# Minibinder mutations against ribosomal protein eL33

The target was large ribosomal subunit protein eL33.

Target sequence: MEAVISNYRSGARTQKPNQIVLEIEETKNKDDVKALLGRKVEWTTPGGNKINGEITRVHGNKGNVIAKFERGLPGQAFGTKVQIL

Starting binder sequence: SYYFFFNFFRNIYYYLKREYGFSLEQVQRIRERFKELEGREYYLEFERLWERGDDRGMRRVFRGFRRQFLRFLRREVPVERERKREEERRRQQQ

Co-folded model of the target and the binder:
């Protein structure tokens, strides 16, 4: 199952670069995503290295989630795919 | 620091969506073609600098990347538009 990186999670004064909004094609509403909470996710860098994370929260009403990664993703990650394991 | 890459591509996506109706997948296809044809070294150098936390280096790489990508994008937008028209023609023939 794949998701697309759509945004960093924003705070009022500080963005958290390791917390990422994911859009998932298979999900359309909050109920679809609740089963995904706790699932592991993986982003692969251009050099082939992997950065691991976990789906932690429902985000909005359109089936999006927030995943927390072990470290901040580089900016080139926008619009790229994440594997939901 | 790495927000400038993120914001750049996000702004590009919103511009192309508004002006040409491009999907995120179409924008990603353009980005992948750039990476393969002209830009692979930018991506690898940026990753190396990102691993080191070298923010000034990342800004320098981004400036060169931005210029070259925008030139590529100008050439690639018409190509992507024609491909979309071909897809629509095939759909209408069915």
């Amino acid at each position: 199952m794949e998701a697309v990186i759509s945004n960093y999670r924003s705070g009022a004064r500080t963005q958290k670069p390791n917390q990422i909004v994911l859009e998932i094609e298979e999900t359309k509403n909050k109920d679809d995503v609740k089963a995904l909470l706790g699932r592991k996710v993986e982003w692969t860098t251009p050099g082939g290295n992997k950065i691991n994370g976990e789906i932690t929260r429902v985000h909005g009403n359109k089936g999006n989630v927030i995943a927390k990664f072990e470290r901040g993703l580089p900016g080139q990650a926008f619009g790229t795919k994440v594997q939901i394991l | 620091s790495y927000y400038f890459f993120f914001n750049f591509f996000r702004n590009i996506y919103y511009y192309l969506k508004r002006e040409y109706g491009f999907s995120l997948e179409q924008v990603q296809r353009i980005r992948e073609r750039f990476k393969e044809l002209e830009g692979r070294e930018y991506y690898l150098e940026f990753e190396r600098l990102w691993e080191r936390g070298d923010d000034r280096g990342m800004r320098r790489v981004f400036r060169g990347f931005r210029r070259q990508f925008l030139r590529f994008l100008r050439r690639e937008v018409p190509v992507e538009r024609e491909r979309k028209r071909e897809e629509e023609r095939r759909r209408q023939q069915q």

All structures and outcomes here were computed rather than measured, so real binding may differ.

## Binder helix 1 and target Phe78

The first mutant changed binder phenylalanine 9 to lysine and arginine 10 to tyrosine. Both had rested against target Phe78. The predicted hold was looser than the starting parent's. No reliable pose emerged, but a charged lysine probably suited that ring poorly.

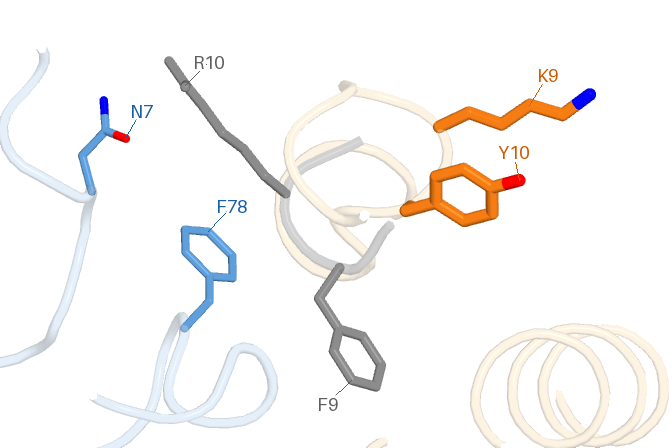
Arginine 10 to tyrosine and phenylalanine 9 to lysine, overlaid on the parent pose near target Asn7 and Phe78 (old side chains gray, new orange, target blue). Throughout, dashed lines are the polar contacts of just the one model drawn; only those that persist from model to model count as bonds in the text.

Next came phenylalanine 6 to methionine with arginine 10 to phenylalanine. Binder Phe6 had touched target Asn7, Tyr8, Gly75 and Phe78. Predicted affinity was compromised. The pose was uncertain, though losing such a well-surrounded ring plausibly hurt.

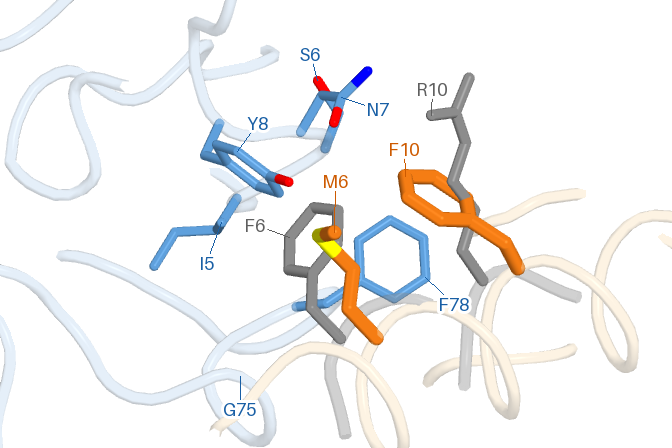
Phenylalanine 6 to methionine and arginine 10 to phenylalanine, near target Tyr8 and Phe78.

## Binder helix 2

Glutamate 47 to proline and glutamate 51 to tyrosine replaced, respectively, hydrogen bonds to target Thr45, Gly47 and Asn49 and a salt bridge to Arg71. The modelled association weakened. There was no dependable pose, but proline may have distorted the helix.

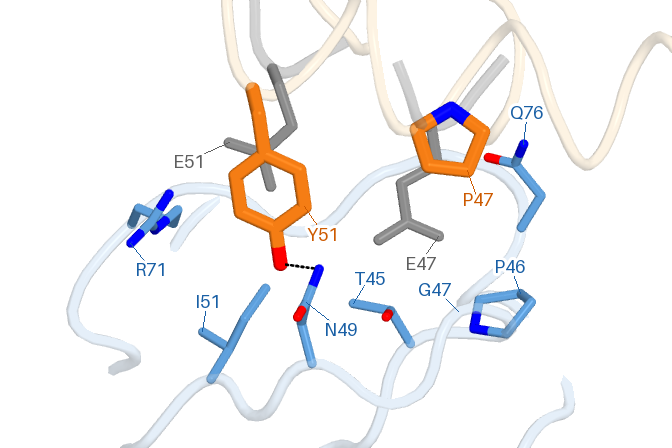
Glutamate 47 to proline and glutamate 51 to tyrosine, near target Thr45, Asn49 and Arg71.

Glutamate 25 to phenylalanine was paired with arginine 31 to phenylalanine. Binder Glu25 had lacked steady contacts, while Arg31 had hydrogen-bonded to the target backbone at Gln76 and Phe78. The mutant showed a large predicted gain in affinity and became the parent sequence. Binder Phe25 covered target Val4, Glu23, Ile24 and Glu25, and binder Phe31 lay against Phe78 and Gly79. Binder Leu24 also reached Val4 and Ser6. Burying more nonpolar surface probably outweighed the lost hydrogen bonds.

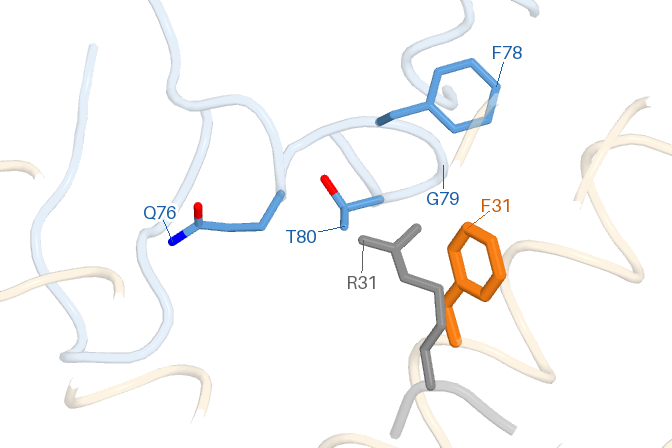
Arginine 31 to phenylalanine, near target Gln76, Phe78 and Gly79.

## The target surface around Val4, Tyr8 and Phe78

Phenylalanine 6 to tryptophan enlarged the ring beside target Tyr8 and Phe78, while glutamine 68 to glutamate altered a noncontacting position in helix 3. Affinity was expected to stay intact, and the parent was kept. Binder Trp6 additionally reached target Ile20, Leu73 and Pro74, hydrogen-bonding to the Leu73 backbone, but these contacts brought no evident benefit.

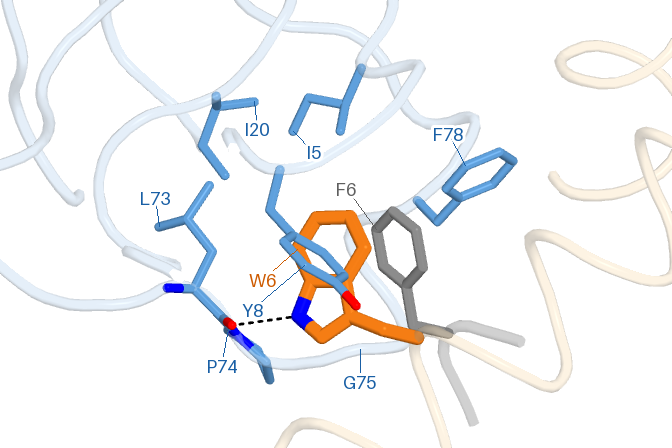
Phenylalanine 6 to tryptophan, near target Tyr8, Ile20 and Leu73.

Phenylalanine 9 to tyrosine came with phenylalanine 25 to lysine. The first ring had touched target Gly75, Gln76 and Phe78, the second the Val4 patch. The binder was predicted to hold far more loosely. Its Tyr9 met target Phe78 and Gly79, its Arg10 and Tyr13 left Phe78, and its Lys25 formed a salt bridge with target Glu25. That charge pair probably could not replace the ring's packing.

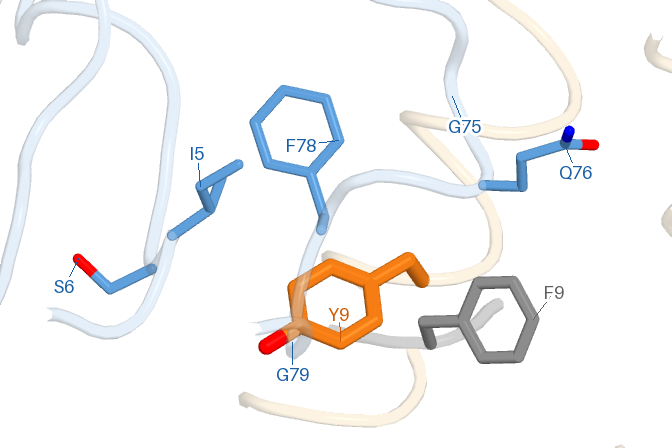
Phenylalanine 9 to tyrosine, near target Gln76, Phe78 and Gly79.

Phenylalanine 25 to asparagine and tyrosine 43 to asparagine took one ring off the Val4 patch and another off target Pro46 and Gln76. The computed hold was far looser. No trustworthy pose resulted, but small polar side chains presumably covered these surfaces poorly.

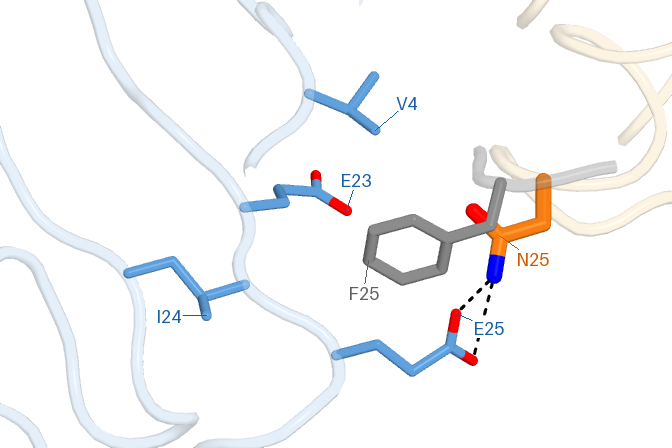
Phenylalanine 25 to asparagine, near target Val4, Glu23, Ile24 and Glu25.

Phenylalanine 9 to tyrosine returned, now with leucine 24 to tyrosine. Binder Leu24 had touched target Val4, Ser6, Glu23 and Phe78. Predicted affinity was essentially unaltered, and the parent stayed. Binder Tyr24 kept Ser6 and Glu23, while Tyr9 met target Ser6, Phe78 and Gly79. Tolerance of Tyr9 here suggested that Lys25 had driven the earlier loss.

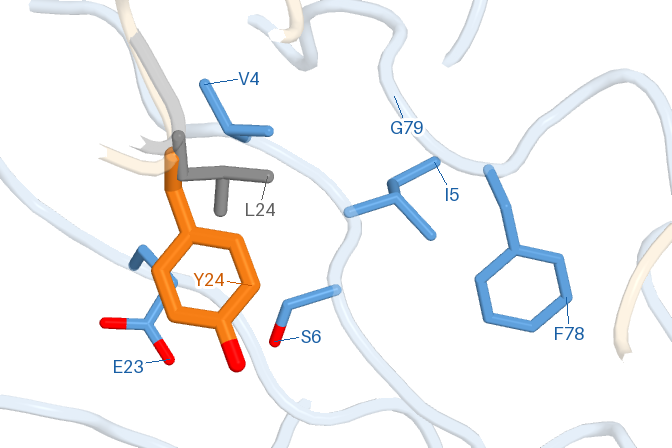
Leucine 24 to tyrosine, near target Val4, Ser6 and Glu23.

## Target Thr45 and the stretch from Arg71 to Lys81

Glutamine 28 to asparagine accompanied glutamate 47 to threonine. Binder Gln28 had lain across target Val4, Gly79, Thr80 and Lys81, and Glu47 had bonded to target Thr45, Gly47 and Asn49. The modelled association weakened. Binder Asn28 kept Val4 and Lys81 and hydrogen-bonded to the Gly79 backbone, while Thr47 only grazed the target. Both replacements may have been too short.

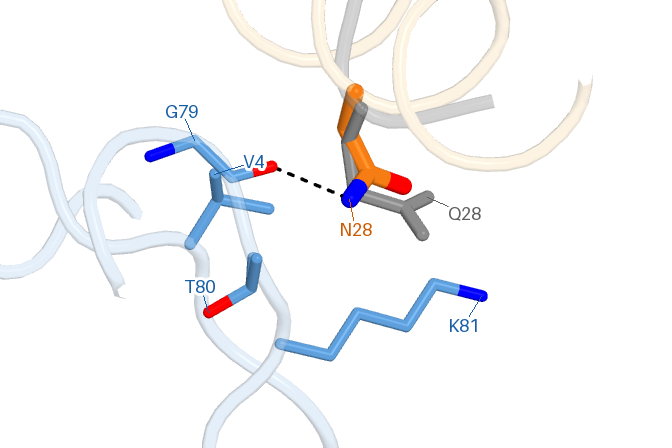
Glutamine 28 to asparagine, near target Val4, Gly79 and Lys81.

Tyrosine 2 to serine changed a loop residue that had brushed target Gly75, and phenylalanine 9 to leucine changed the ring beside Gly75, Gln76 and Phe78. The mutant gained predicted affinity and became the parent sequence. Binder Ser2 and the Phe6 backbone both hydrogen-bonded to the target's Gly75 backbone. Binder Leu9 retained Gln76 and Phe78, and binder Phe5 and Phe46 picked up Gln76. The smaller side chains may together have let helix 1 settle closer.

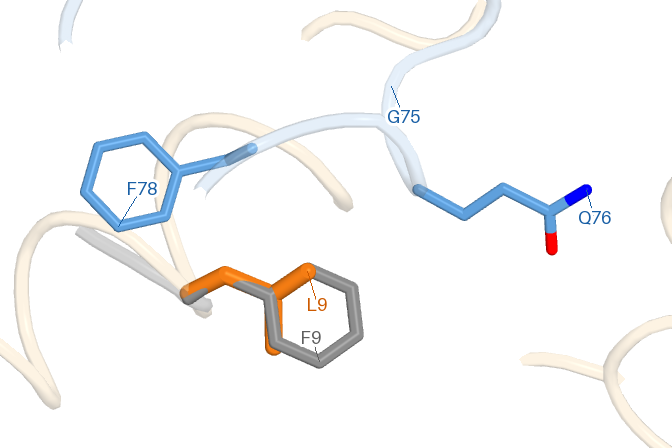
Phenylalanine 9 to leucine, near target Gly75, Gln76 and Phe78.

Phenylalanine 31 to isoleucine and glutamate 47 to tryptophan replaced the ring on target Phe78 and Gly79 and the hydrogen bonds around Thr45. Affinity was expected to remain similar, and neither mutation was kept. Binder Ile31 touched only Gly79, while Trp47 spread over target Trp43, Thr45, Pro46, Ile51 and Pro74. New packing perhaps offset the losses.

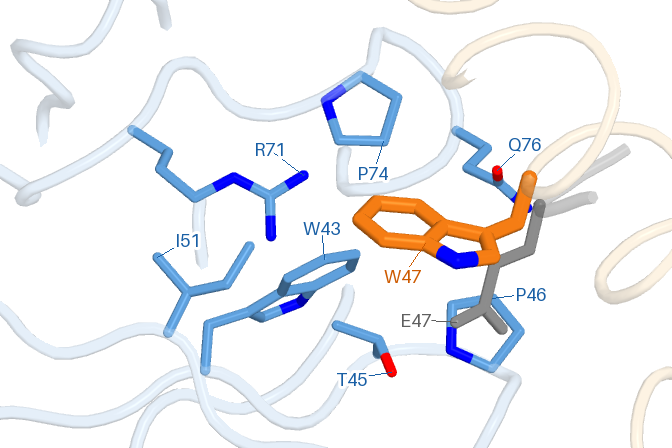
Glutamate 47 to tryptophan, near target Trp43, Thr45 and Pro74.

Phenylalanine 31 to valine came with tryptophan 50 to phenylalanine. Binder Trp50 had leaned on target Arg71 and Pro74. The mutant was predicted to hold more loosely than the parent. Its Val31 scarcely reached Gly79 and its Phe50 kept only Pro74, suggesting too little bulk at one or both sites.

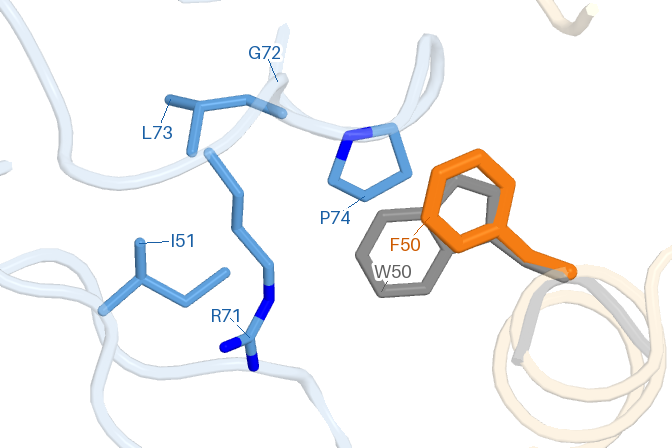
Tryptophan 50 to phenylalanine, near target Arg71 and Pro74.

Serine 2 to threonine and glutamine 28 to leucine altered the partners of target Gly75 and of the surface spanning Val4 and Lys81. The computed hold was far looser. Binder Thr2 preserved the hydrogen bond, but Leu28 lost target Thr80 and Lys81, and binder Leu24 and Phe25 shed contacts too. Branched, nonpolar leucine probably fitted this partly polar site badly.

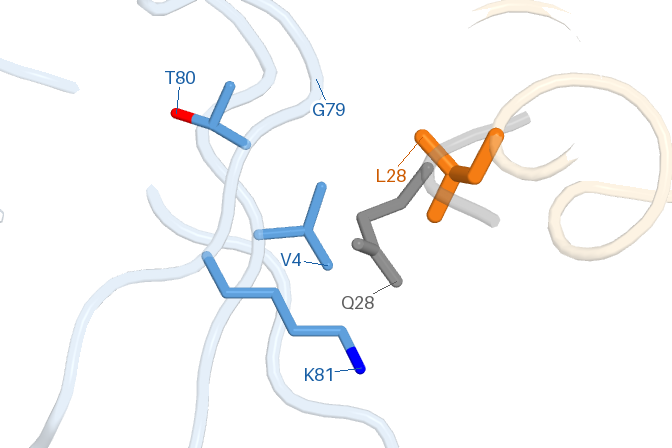
Glutamine 28 to leucine, near target Val4, Thr80 and Lys81.

Tyrosine 13 to arginine and glutamate 47 to glutamine changed residues facing target Phe78 and Thr45, respectively. Predicted affinity was on a par with the parent, which was retained. Binder Arg13 kept Phe78 and added a salt bridge to Glu23, while Gln47 touched target Thr45 and Pro46 and hydrogen-bonded to Gln76. The polar gains and losses may have balanced.

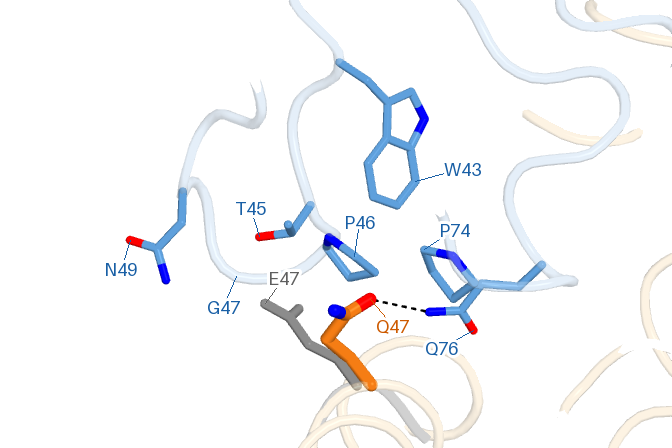
Glutamate 47 to glutamine, near target Thr45, Pro46 and Gln76.

Phenylalanine 5 to lysine and phenylalanine 31 to glutamate replaced rings on target Gly75 and Gln76, and on Phe78 and Gly79. Affinity was expected to fall sharply. Binder Lys5 hydrogen-bonded to Gln76, but Glu31 only skimmed the target. Charged groups are costly to bury, which likely made them poor substitutes.

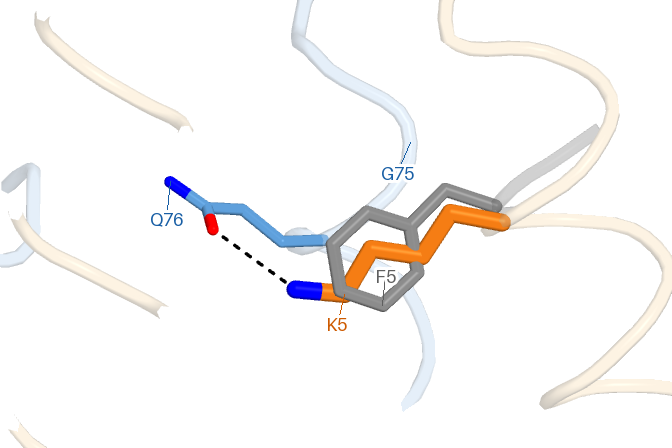
Phenylalanine 5 to lysine, near target Gly75 and Gln76.

## The target strands around Val4 and Tyr8

Glutamine 28 to phenylalanine was combined with glutamate 32 to aspartate. Both original residues had touched target Lys81, binder Glu32 only faintly. The mutant was predicted to hold far more loosely. Its Phe28 kept the glutamine's neighbours and its Asp32 made no steady contact, so the contacts hardly explained so large a drop.

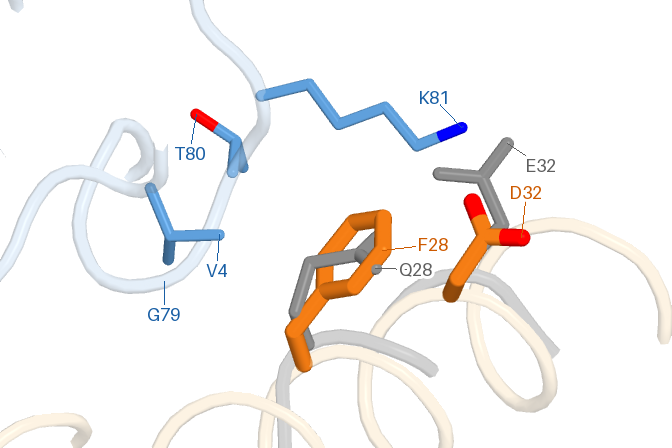
Glutamine 28 to phenylalanine and glutamate 32 to aspartate, near target Val4 and Lys81.

Leucine 24 to isoleucine and glutamate 47 to leucine changed residues beside target Val4 and Thr45. The modelled hold stayed about as it was, and the parent remained. Binder Ile24 kept the same partners, Leu47 rested on target Thr45 and Pro46, and binder Glu51 lost its salt bridge. Packing apparently could stand in for the Glu47 hydrogen bonds.

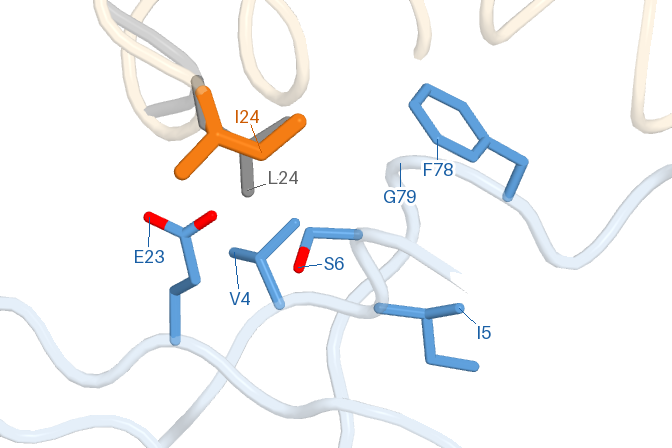
Leucine 24 to isoleucine, near target Val4, Ser6 and Glu23.

Tyrosine 3 to phenylalanine and phenylalanine 25 to valine altered the rings on target Tyr8 and Pro17 and on the Val4 patch. Predicted affinity suffered. Binder Phe3 touched Tyr8 and Gln15, whereas Val25 had no lasting target contact, probably because it was too short.

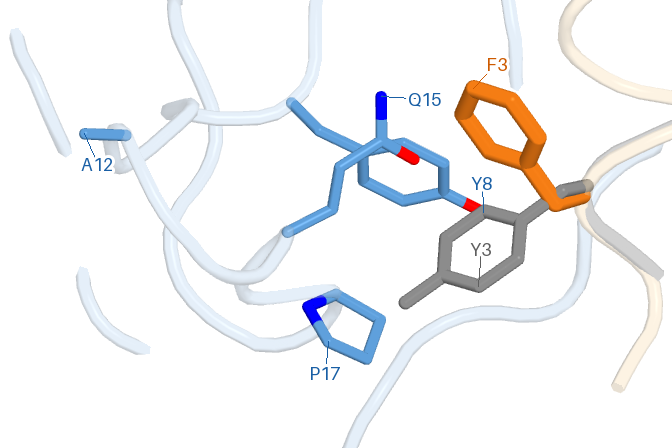
Tyrosine 3 to phenylalanine, near target Tyr8, Gln15 and Pro17.

## The whole interface

The best design carried tyrosine 2 to serine, phenylalanine 9 to leucine, glutamate 25 to phenylalanine and arginine 31 to phenylalanine. It was predicted to bind far better than the start, with a confidently modelled interface.

Final sequence: SSYFFFNFLRNIYYYLKREYGFSLFQVQRIFERFKELEGREYYLEFERLWERGDDRGMRRVFRGFRRQFLRFLRREVPVERERKREEERRRQQQ

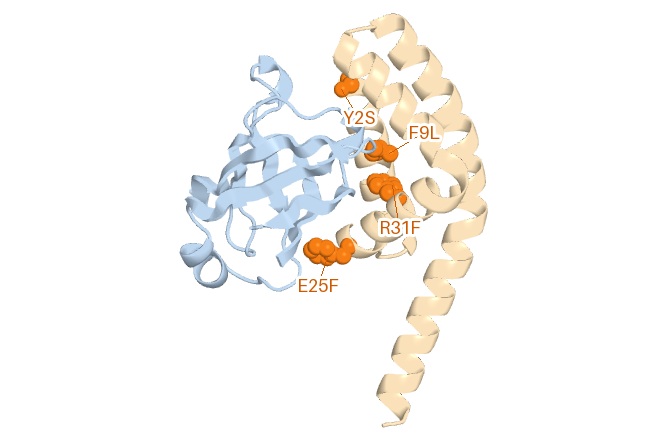
The final complex, with the target pale blue, the binder pale orange and side chains differing from the start as orange spheres.

Because mutations came in pairs, preferences at single positions remained inferences. The predictions favored nonpolar cover over target Phe78 and Val4: aromatic rings at binder positions 5, 6, 25 and 31, with leucine at 9 and 24. They also favored serine at binder position 2 against the Gly75 backbone, glutamine at 28 beside Thr80 and Lys81, and large rings at 43 and 50 against the target's prolines.

Binder position 24 tolerated isoleucine or tyrosine, 31 isoleucine, and 47 tryptophan, glutamine or leucine. The predictions argued against charges at 5, 9, 25 or 31, small side chains at 25 or 31, replacing Gln28, and proline or threonine at 47.